The problem at this site on the phosphodiester glycosidase domain-containing protein was how to grip a surface built mostly from loops, where hydrophobic side chains lie among small polar residues and exposed backbone. A binder has to cover the greasy parts without leaving buried polar groups short of hydrogen bonds. The binder here was a 124-residue nanobody.

Target sequence: MRRALLFLALTACLNACTPIQALEVSTPVWGGSSYTVTTLDISRDALKLYWKNPQTGQPFLRFQTLRTYLAGRGETLLFATNSGIYTPQFAPLGLHVEGGKNLTRLNNARSGPGGGNFALRPNGVFWIQGSKAGIMETDAYRDSDLTPDYAAQSGPLLVSGGQIHPEFNEGSTSFKLRSGVGVCKGGPGGKMLVKFAISASPVNFYTFATFFRDALGCPDALYLDGSISALYTPDLGDGQWVNFAGMWAVTSKR

Starting nanobody: EVQLVESGGGLVQPGGSLTLSCAASGFIDNVIVMAWYRQAPGKKRELVAGILYSGVTAYMDSVKGRFTISRDNAKNSVYLQMNSLRAEDTAVYYCATSKKFPVYPRSVKAYDLWGQGTLVTVSS

Predicted complex (target, then binder):
């Protein structure tokens, strides 16, 4: 009865949908670095945004804390990464949307104290709405009618409409470990894919932007963080060096 | 080629302290991370602490607050100060380096160069 139905559904699901092995991870080389790239299909992969643990009211800070929370809800954490730039109090620096609710406001400031990479306008928003994903420049997002399920503001934009950020210099010696997200071509039937990338070596912004545009085929890409990038996968545990505020994560219930 | 050499291991009582050192036998360029691993008998080699070229550090939970990693970039050396030692800290401790950021730092394949190890025994 219950076990027989679960058996049949589990067997079919295990062969047709093996979520742990369904996420595509690759290690391409570009411009003197290798990268770890996770490729997602938003129509099939449950990409969500996390910040505060509902049970404690405190930021998750670490992938392991998020993993433990999700396991208590019957969910498996398949992938996680930092969602963007944050304050010293572990709050998103700009817009953060969970479940259609704006938990922090869109940051419209053009410059500010300790501005760093976020203040290097244009910056932007990565958003999920239903089975669609996109990256918009901040002013375009503000003026849009979007009501995303999940969204996070970060910056600078790496690529926008196929154009590299105007302030990026190919000869720059500002080399950093870098992470970003792209909305990319190459899906079945012309479907757009989401790709998260982390560099294995320090690279400048121009190289990192051309990696998204030219190597990954992403007409839009957004910088997430340059301090310490991290990735979670079940096989290797967390590679987290520092605490984060928001986290993008892929989960599976079955 | 370049060798990593650990030193400072030995026998110590519970609650004691020990300082491990690791030095390269020659010049190493572009080292992104230096790390300490340990392997207890019958266990997998596990990451204890790491330090990036920027000075950012990370620790496994069971040693946080007791162990301190540091590096001397001029000497290409890395150190592990171990305080409040416990029996479960008994292991062979290995120094490792990588010229690449280890997205999966718990994987031994993430590191290019390894020392031969130094034994730490915590026993009364």
């Amino acid at each position: 009865m219950r076990r027989a139905l679960l058996f049949l559904a589990l067997t079919a699901c295990l062969n047709a949908c093996t979520p742990i092995q369904a996420l595509e991870v690759s290690t391409p080389v570009w411009g003197g670095s290798s990268y770890t790239v996770t490729t997602l299909d938003i129509s099939r992969d449950a990409l969500k945004l996390y910040w505060k643990n509902p049970q404690t009211g405190q930021p998750f800070l670490r992938f392991q804390t998020l993993r433990t929370y999700l396991a208590g809800r019957g969910e498996t954490l398949l992938f996680a990464t930092n969602s963007g730039i944050y304050t010293p109090q572990f709050a998103p620096l700009g817009l953060h949307v969970e479940g259609g609710k704006n938990l922090t406001r869109l940051n419209n400031a053009r410059s500010g104290p300790g501005g760093g990479n976020f203040a290097l306008r244009p910056n932007g928003v990565f958003w999920i709405q239903g089975s669609k994903a996109g990256i918009m420049e901040t002013d375009a997002y503000r003026d849009s009618d979007l009501t995303p399920d999940y969204a996070a503001q970060s910056g600078p934009l790496l690529v926008s409409g196929g154009q590299i950020h105007p302030e990026f210099n190919e000869g720059s010696t500002s080399f950093k470990l870098r992470s970003g997200v792209g909305v990319c071509k190459g899906g079945p039937g012309g479907k757009m894919l989401v790709k998260f990338a982390i560099s294995a070596s320090p690279v400048n912004f121009y190289t990192f932007a051309t990696f998204f545009r030219d190597a990954l085929g992403c007409p839009d890409a957004l910088y997430l963080d340059g301090s310490i990038s991290a990735l979670y996968t079940p096989d290797l545990g967390d590679g987290q060096w520092v605490n984060f505020a928001g986290m993008w994560a892929v989960t599976s219930k079955r | 080629e370049v060798q990593l050499v650990e030193s400072g291991g030995g026998l110590v009582q519970p609650g004691g302290s020990l300082t491990l050192s690791c030095a390269a036998s020659g010049f190493i360029d572009n080292v992104i991370v230096m790390a300490w691993y340990r392997q207890a008998p019958g266990k997998k080699r596990e990451l204890v602490a790491g330090i990036l070229y920027s000075g950012v550090t990370a620790y496994m939970d069971s040693v946080k607050g007791r162990f301190t990693i540091s590096r001397d970039n001029a000497k290409n050396s890395v150190y592990l100060q171990m305080n409040s030692l416990r029996a479960e800290d008994t292991a062979v401790y290995y120094c490792a380096t990588s010229k690449k950021f280890p997205v999966y730092p718990r994987s031994v394949k993430a590191y290019d160069l390894w020392g031969q190890g130094t034994l730490v025994t915590v026993s009364s």

All structures and outcomes below were computed, and none was measured in the lab. Each mutant was built on the best design so far, called the reference. Numbering runs sequentially along each chain and follows no antibody scheme.

## Mutant 1: Y53P

Predicted binding strength for the Y53P mutant was lower than for the reference. Tyr53, in CDR2, had lightly brushed the target's Phe175, Lys176, Leu177 and Pro202, and with proline the complex could not be placed reliably. Proline removes the aromatic ring and restricts the backbone, and either effect may have mattered. The starting design stayed the reference.

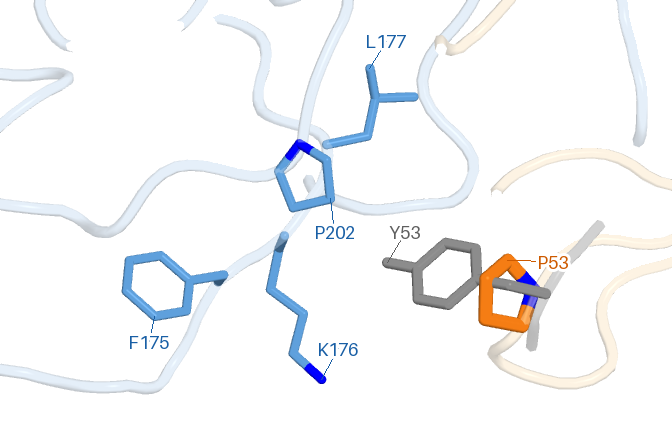
Y53P beside target Phe175, Lys176, Leu177 and Pro202, with the old side chain gray, the new one orange and target residues blue. The close-ups each come from a single predicted structure, whose polar contacts are dashed; the text follows the consensus of the predictions, so the two can differ.

## Mutant 2: S54G and P105N

S54G with P105N was expected to leave affinity about the same. Neither serine nor glycine at CDR2 position 54 held a steady contact. In CDR3, Pro105 had rested on target Gly239, whereas Asn105 lay against Leu236 and Gly237 and hydrogen-bonded to the Leu236 backbone. Backbone hydrogen bonds appeared nearby, but binder Val56 left target Ile228 and binder Arg106 approached the like charge of target Arg62. Gains and losses may have cancelled, and neither mutation was kept.

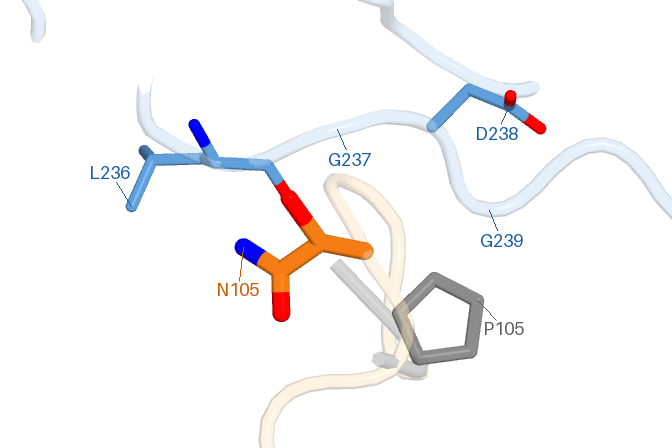
P105N near target Leu236 through Gly239, with the old binder laid onto the new pose.

## Mutant 3: A58G and R106E

The model said A58G with R106E left the interface about as strong as before. Glycine gave up most of CDR2 Ala58's packing on target Trp241. In CDR3, Arg106 had skimmed target Leu236, Gly237 and Asp238, and glutamate skimmed only Gly237. New contacts from binder Ile32 and Tyr53 to target Leu177 may have compensated. The reference was unchanged.

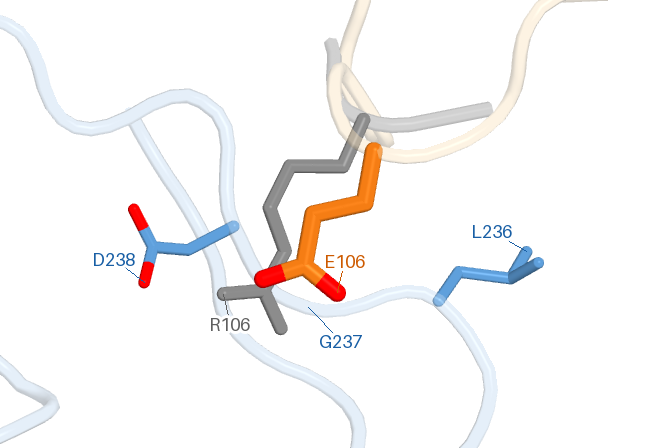
R106E with target Leu236, Gly237 and Asp238.

## Mutant 4: S54W

Engineered into the reference, S54W loosened predicted binding and was dropped. Ser54 had no stable partner on the target, and the tryptophan mutant gave no trustworthy pose. With no contact to lose, a reasonable inference is that the large indole did not fit this part of CDR2.

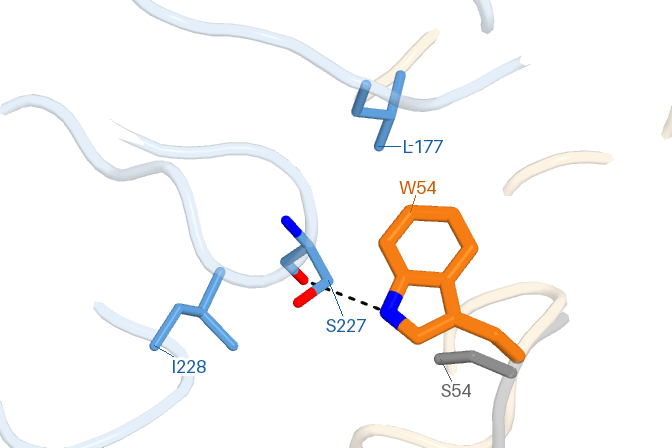
S54W with target Leu177, Ser227 and Ile228.

## Mutant 5: G50M and R106N

Against the reference, G50M with R106N likely tied on modelled binding. Met50 in CDR2 packed against target Trp241, which glycine had only grazed, but binder Val33 lost its hold on the same residue. That looked like one hydrophobic contact traded for another. Asn106 stayed peripheral, like the arginine, just reaching target Asp238. Neither mutation was carried forward.

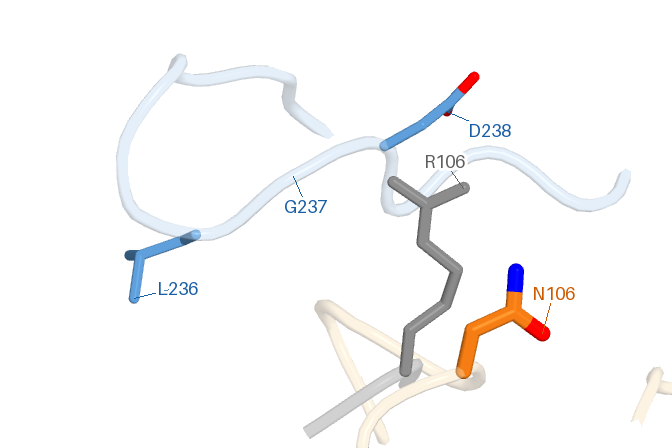
R106N with target Leu236, Gly237 and Asp238.

## Mutant 6: F101Y

With F101Y, the nanobody was predicted to bind much as before. Phe101 in CDR3 had sat among target Leu177, Ala200, Ile228, Ser229 and Trp241, with a main-chain hydrogen bond to Ala200. Tyrosine kept that bond, reached Ile198 and hydrogen-bonded to the Ser229 backbone, but no longer packed on Ile228 or Ser229. The hydroxyl seemed to be accommodated without net benefit, so the reference stood.

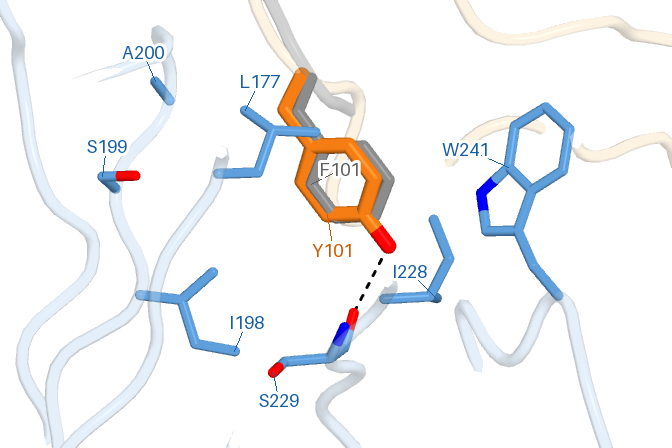
F101Y among target Leu177, Ile198, Ala200, Ile228, Ser229 and Trp241.

## Mutant 7: F101M and P105S

Computed binding strength for F101M with P105S was far below that of the reference. No reliable pose remained to compare with Phe101's broad packing or Pro105's contact with target Gly239. Swapping a flat ring for a flexible chain could have cost packing, and removing proline could have slackened CDR3. The effects could not be separated, and both mutations were discarded.

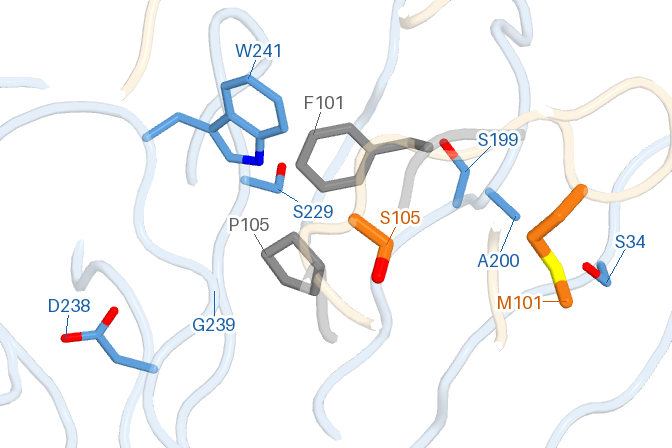
F101M and P105S laid onto the earlier design's pose, near target Ala200, Ser229, Gly239 and Trp241.

## Mutant 8: V103K and R106H

V103K with R106H was expected to lower affinity, and the pair was not kept. In CDR3, Val103 had packed on Leu231 in a target strand, while Arg106 made only glancing contacts. The mutant could not be docked with confidence. Putting a charged lysine against a hydrophobic strand is a plausible cause, although the histidine may have contributed.

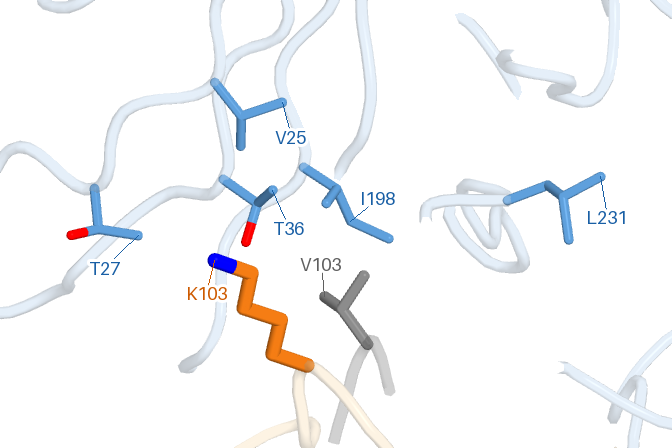
V103K with target Val25, Thr27, Thr36, Ile198 and Leu231.

## Mutant 9: T57M and V103H

According to the model, T57M with V103H left interface strength intact. CDR2 position 57 only grazed target Trp241 with either side chain. His103 traded valine's contact with target Leu231 for packing on Ile198 and Ala200, plus hydrogen bonds to the Ser199 and Gly239 backbones. Position 103 apparently had room for a larger residue that could find polar partners. The reference did not change.

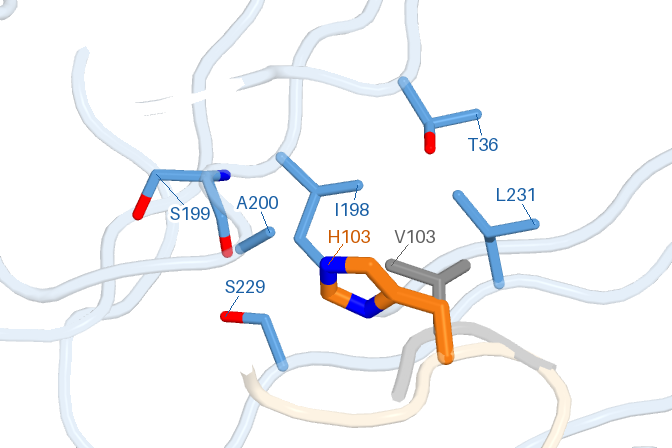
V103H with target Ile198, Ser199, Ala200 and Leu231.

## Mutant 10: S54N and F101Y

Built into the reference, S54N and F101Y tightened predicted binding, and this mutant became the new reference. Asn54 lightly touched target Ser227, where serine had lacked a steady partner. Tyr101 again bonded to the target's Ser229 backbone and reached Ile198, though it lost Ile228 and Trp241, and binder Val103 gained target Thr36.

Because F101Y alone had tied, the comparison pointed to S54N, by itself or in concert with the tyrosine. Its faint contact did little to explain the gain.

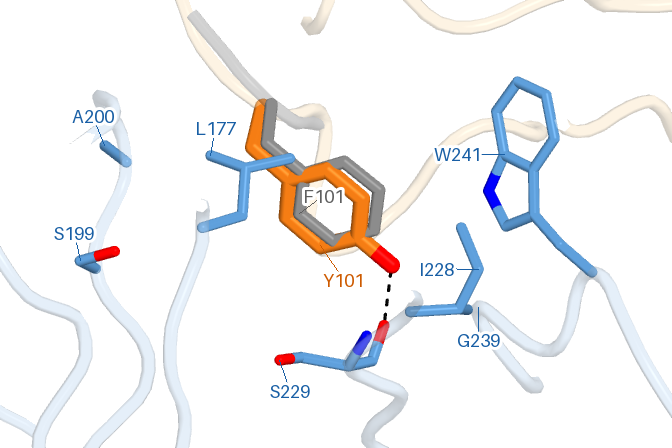
F101Y with target Leu177, Ala200, Ile228, Ser229 and Trp241.

## Mutant 11: L52I and Y101L

Against the new reference, L52I with Y101L likely lost on computed binding. Ile52 in CDR2 covered target Ile228 and Trp241 just as leucine had. Leu101 kept target Leu177 and the main-chain bond to Ala200, but lost tyrosine's packing on Ile198 and Ala200 and its bond to Ser229. This suggested that leucine underfilled a space suited to a ring, though L52I was not tested separately. Both were dropped.

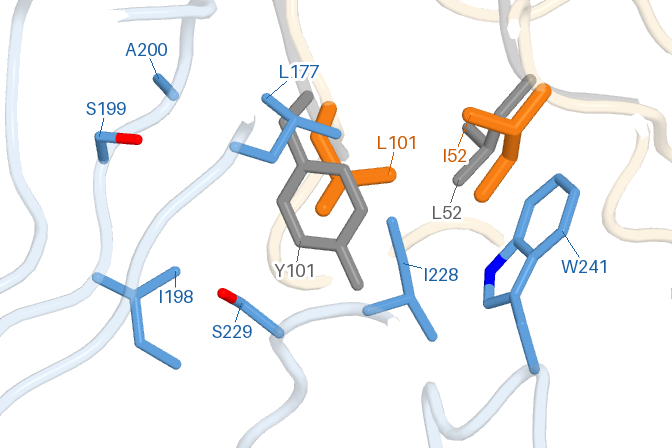
Y101L and L52I with target Leu177, Ile198, Ala200, Ile228 and Trp241.

## Mutant 12: Y101F and Y104N

With Y101F and Y104N, the nanobody was predicted to bind far more avidly, and both mutations entered the reference. The restored Phe101 gave up the bond to target Ser229 and regained Ile228 and Trp241. Further along CDR3, Tyr104 had leaned on target Thr233 and Leu236. Asn104 instead packed on Gly239 and hydrogen-bonded to the backbone of Leu236, Gly237 and Asp238. The backbone of binder Pro102 also gained a bond to target Trp241.

A short amide suits a loop with exposed main chain because it can both donate and accept hydrogen bonds. The earlier tie between phenylalanine and tyrosine hinted that Y104N mattered, but it was never isolated.

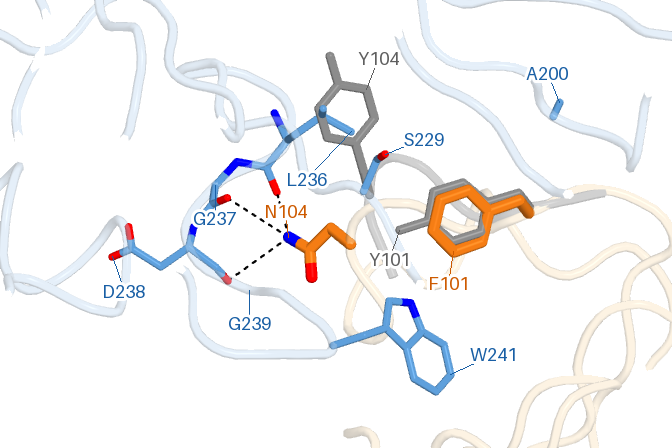
Y101F and Y104N with target Ala200, Ser229, Leu236 through Gly239, and Trp241.

## Mutant 13: I32A

Modelled binding strength for I32A was far lower than for the reference, so isoleucine stayed. Ile32 in CDR1 had packed on target Pro202, and alanine held no steady contact. Binder Leu52 and Val56 also came off target Ile228, and binder Tyr53 off target Leu177, despite new contacts from binder Asn54 and Phe101. The larger side chain may therefore have helped seat CDR2 as well.

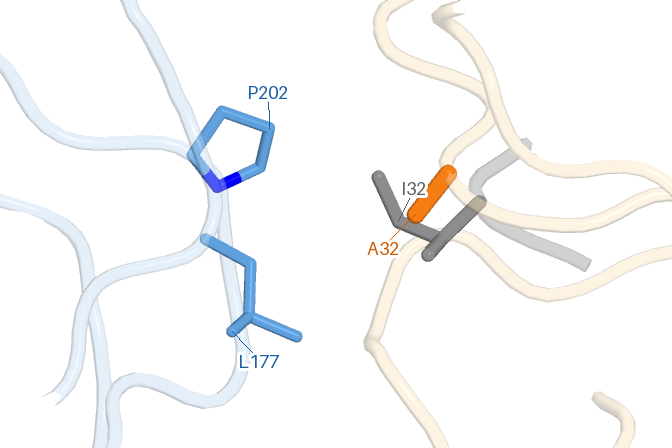
I32A with target Leu177 and Pro202.

## Mutant 14: P102V

P102V was expected to raise affinity, and it joined the reference. Both residues at this CDR3 position bonded to target Trp241 through their backbone. Elsewhere, target Leu177 gained packing from binder Ile32 and a hydrogen bond to its backbone from binder Tyr53, while binder Asn104 lost its bonds to target Gly237 and Asp238. Releasing the proline ring may have let the loops settle differently, but the local contacts did not explain the gain.

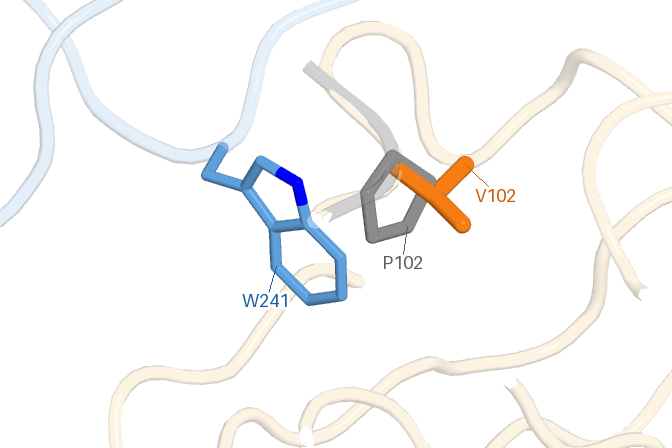
P102V with target Trp241.

## Mutant 15: G50S and K100Q

The model said G50S with K100Q greatly weakened the interface, and neither was kept. Ser50 packed on target Trp241, which glycine had hardly reached. Gln100 in CDR3 retained lysine's contact with target Ala200 and added a hydrogen bond to target Ser34. These contacts did not account for the loss. Burying a hydroxyl or removing a charge might have been costly, while size alone at position 50 seemed unlikely because methionine had been tolerated.

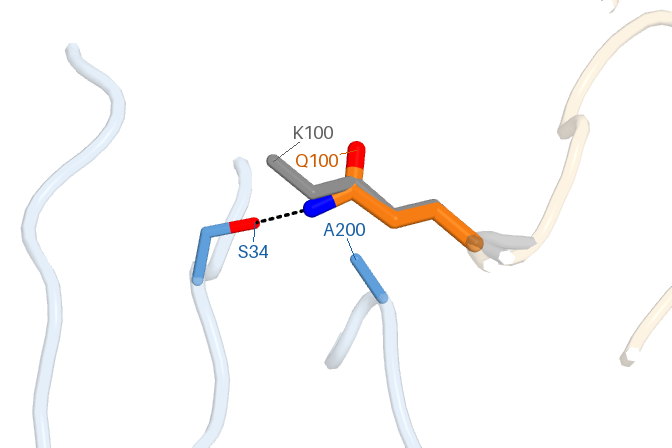
K100Q with target Ser34 and Ala200.

## Mutant 16: P105L

Introduced into the reference, P105L loosened computed binding, so proline was retained. Pro105 had lain against target Gln240 and Trp241. Leucine kept Trp241 and made a main-chain bond to Gly239, but lost Gln240. Binder Ile32 and Val103 also lost target Leu177 and Ala230, respectively. Leucine may have shifted the loop unfavorably, although the earlier tie involving Asn105 suggested that proline was not always essential.

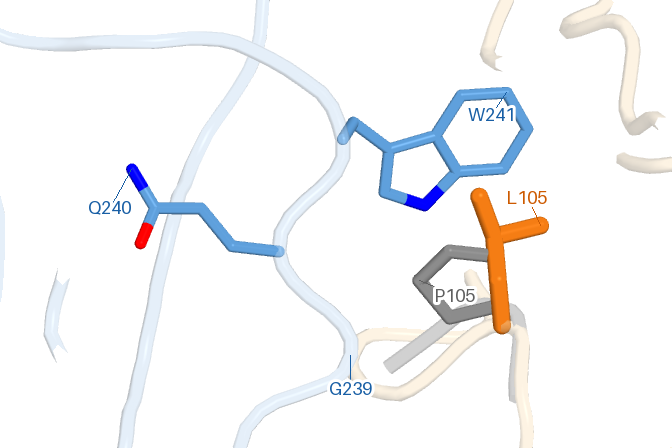
P105L with target Gly239, Gln240 and Trp241.

## Mutant 17: Y53D

Against the reference, Y53D likely lost on predicted binding and was set aside. Tyr53 had been packing on target Leu177 and Pro202 and hydrogen-bonding to the Leu177 backbone. Aspartate made no lasting contact, and binder Ile32 lost Leu177 too. Together with Y53P, this suggested that the patch favored a long aromatic side chain with a polar tip.

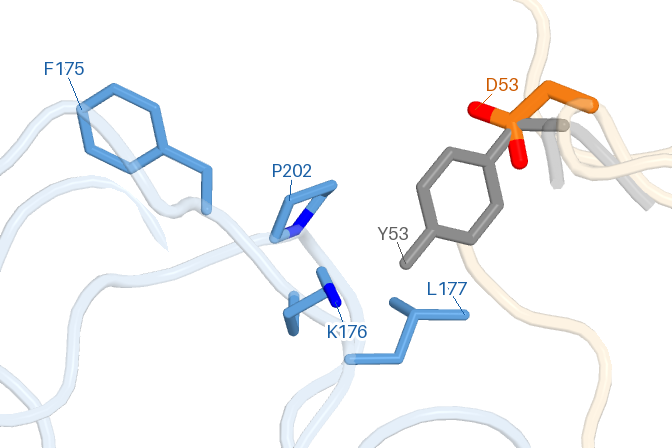
Y53D with target Phe175, Lys176, Leu177 and Pro202.

## What the predictions favored

The best design of the series carried S54N, P102V and Y104N, with position 101 back at phenylalanine. It ranked far above the start, and its interface was predicted with confidence.

Final nanobody: EVQLVESGGGLVQPGGSLTLSCAASGFIDNVIVMAWYRQAPGKKRELVAGILYNGVTAYMDSVKGRFTISRDNAKNSVYLQMNSLRAEDTAVYYCATSKKFVVNPRSVKAYDLWGQGTLVTVSS

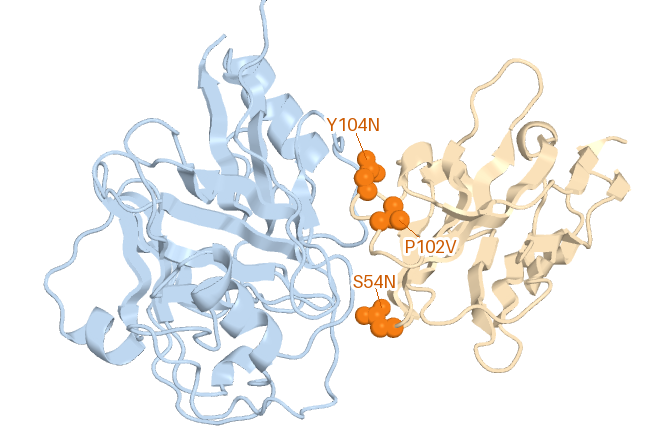
The whole final complex, with the target pale blue, the binder pale orange and side chains that differ from the start as orange spheres.

The predictions favored an aromatic ring at binder position 101, set among target Leu177, Ile198, Ala200, Ile228 and Trp241. Around it, binder Ile32 and Tyr53 covered target Leu177 and Pro202, while binder Leu52 and Val56 covered target Ile228 and Trp241. The preferred CDR3 continued with Val102, Val103 against the target strand, a small amide at 104 to meet the target's loop backbone, and Pro105. Asparagine was favored at binder position 54. Position 106 looked more permissive, although Arg106 formed a salt bridge with target Asp238 in the final model.

The changes to avoid, on these predictions, were alanine at binder position 32, proline or aspartate at 53, tryptophan at 54 and leucine at 105. Nonaromatic residues at 101, lysine at 103 and the G50S and K100Q combination were also disfavored, though that evidence came only from paired mutations.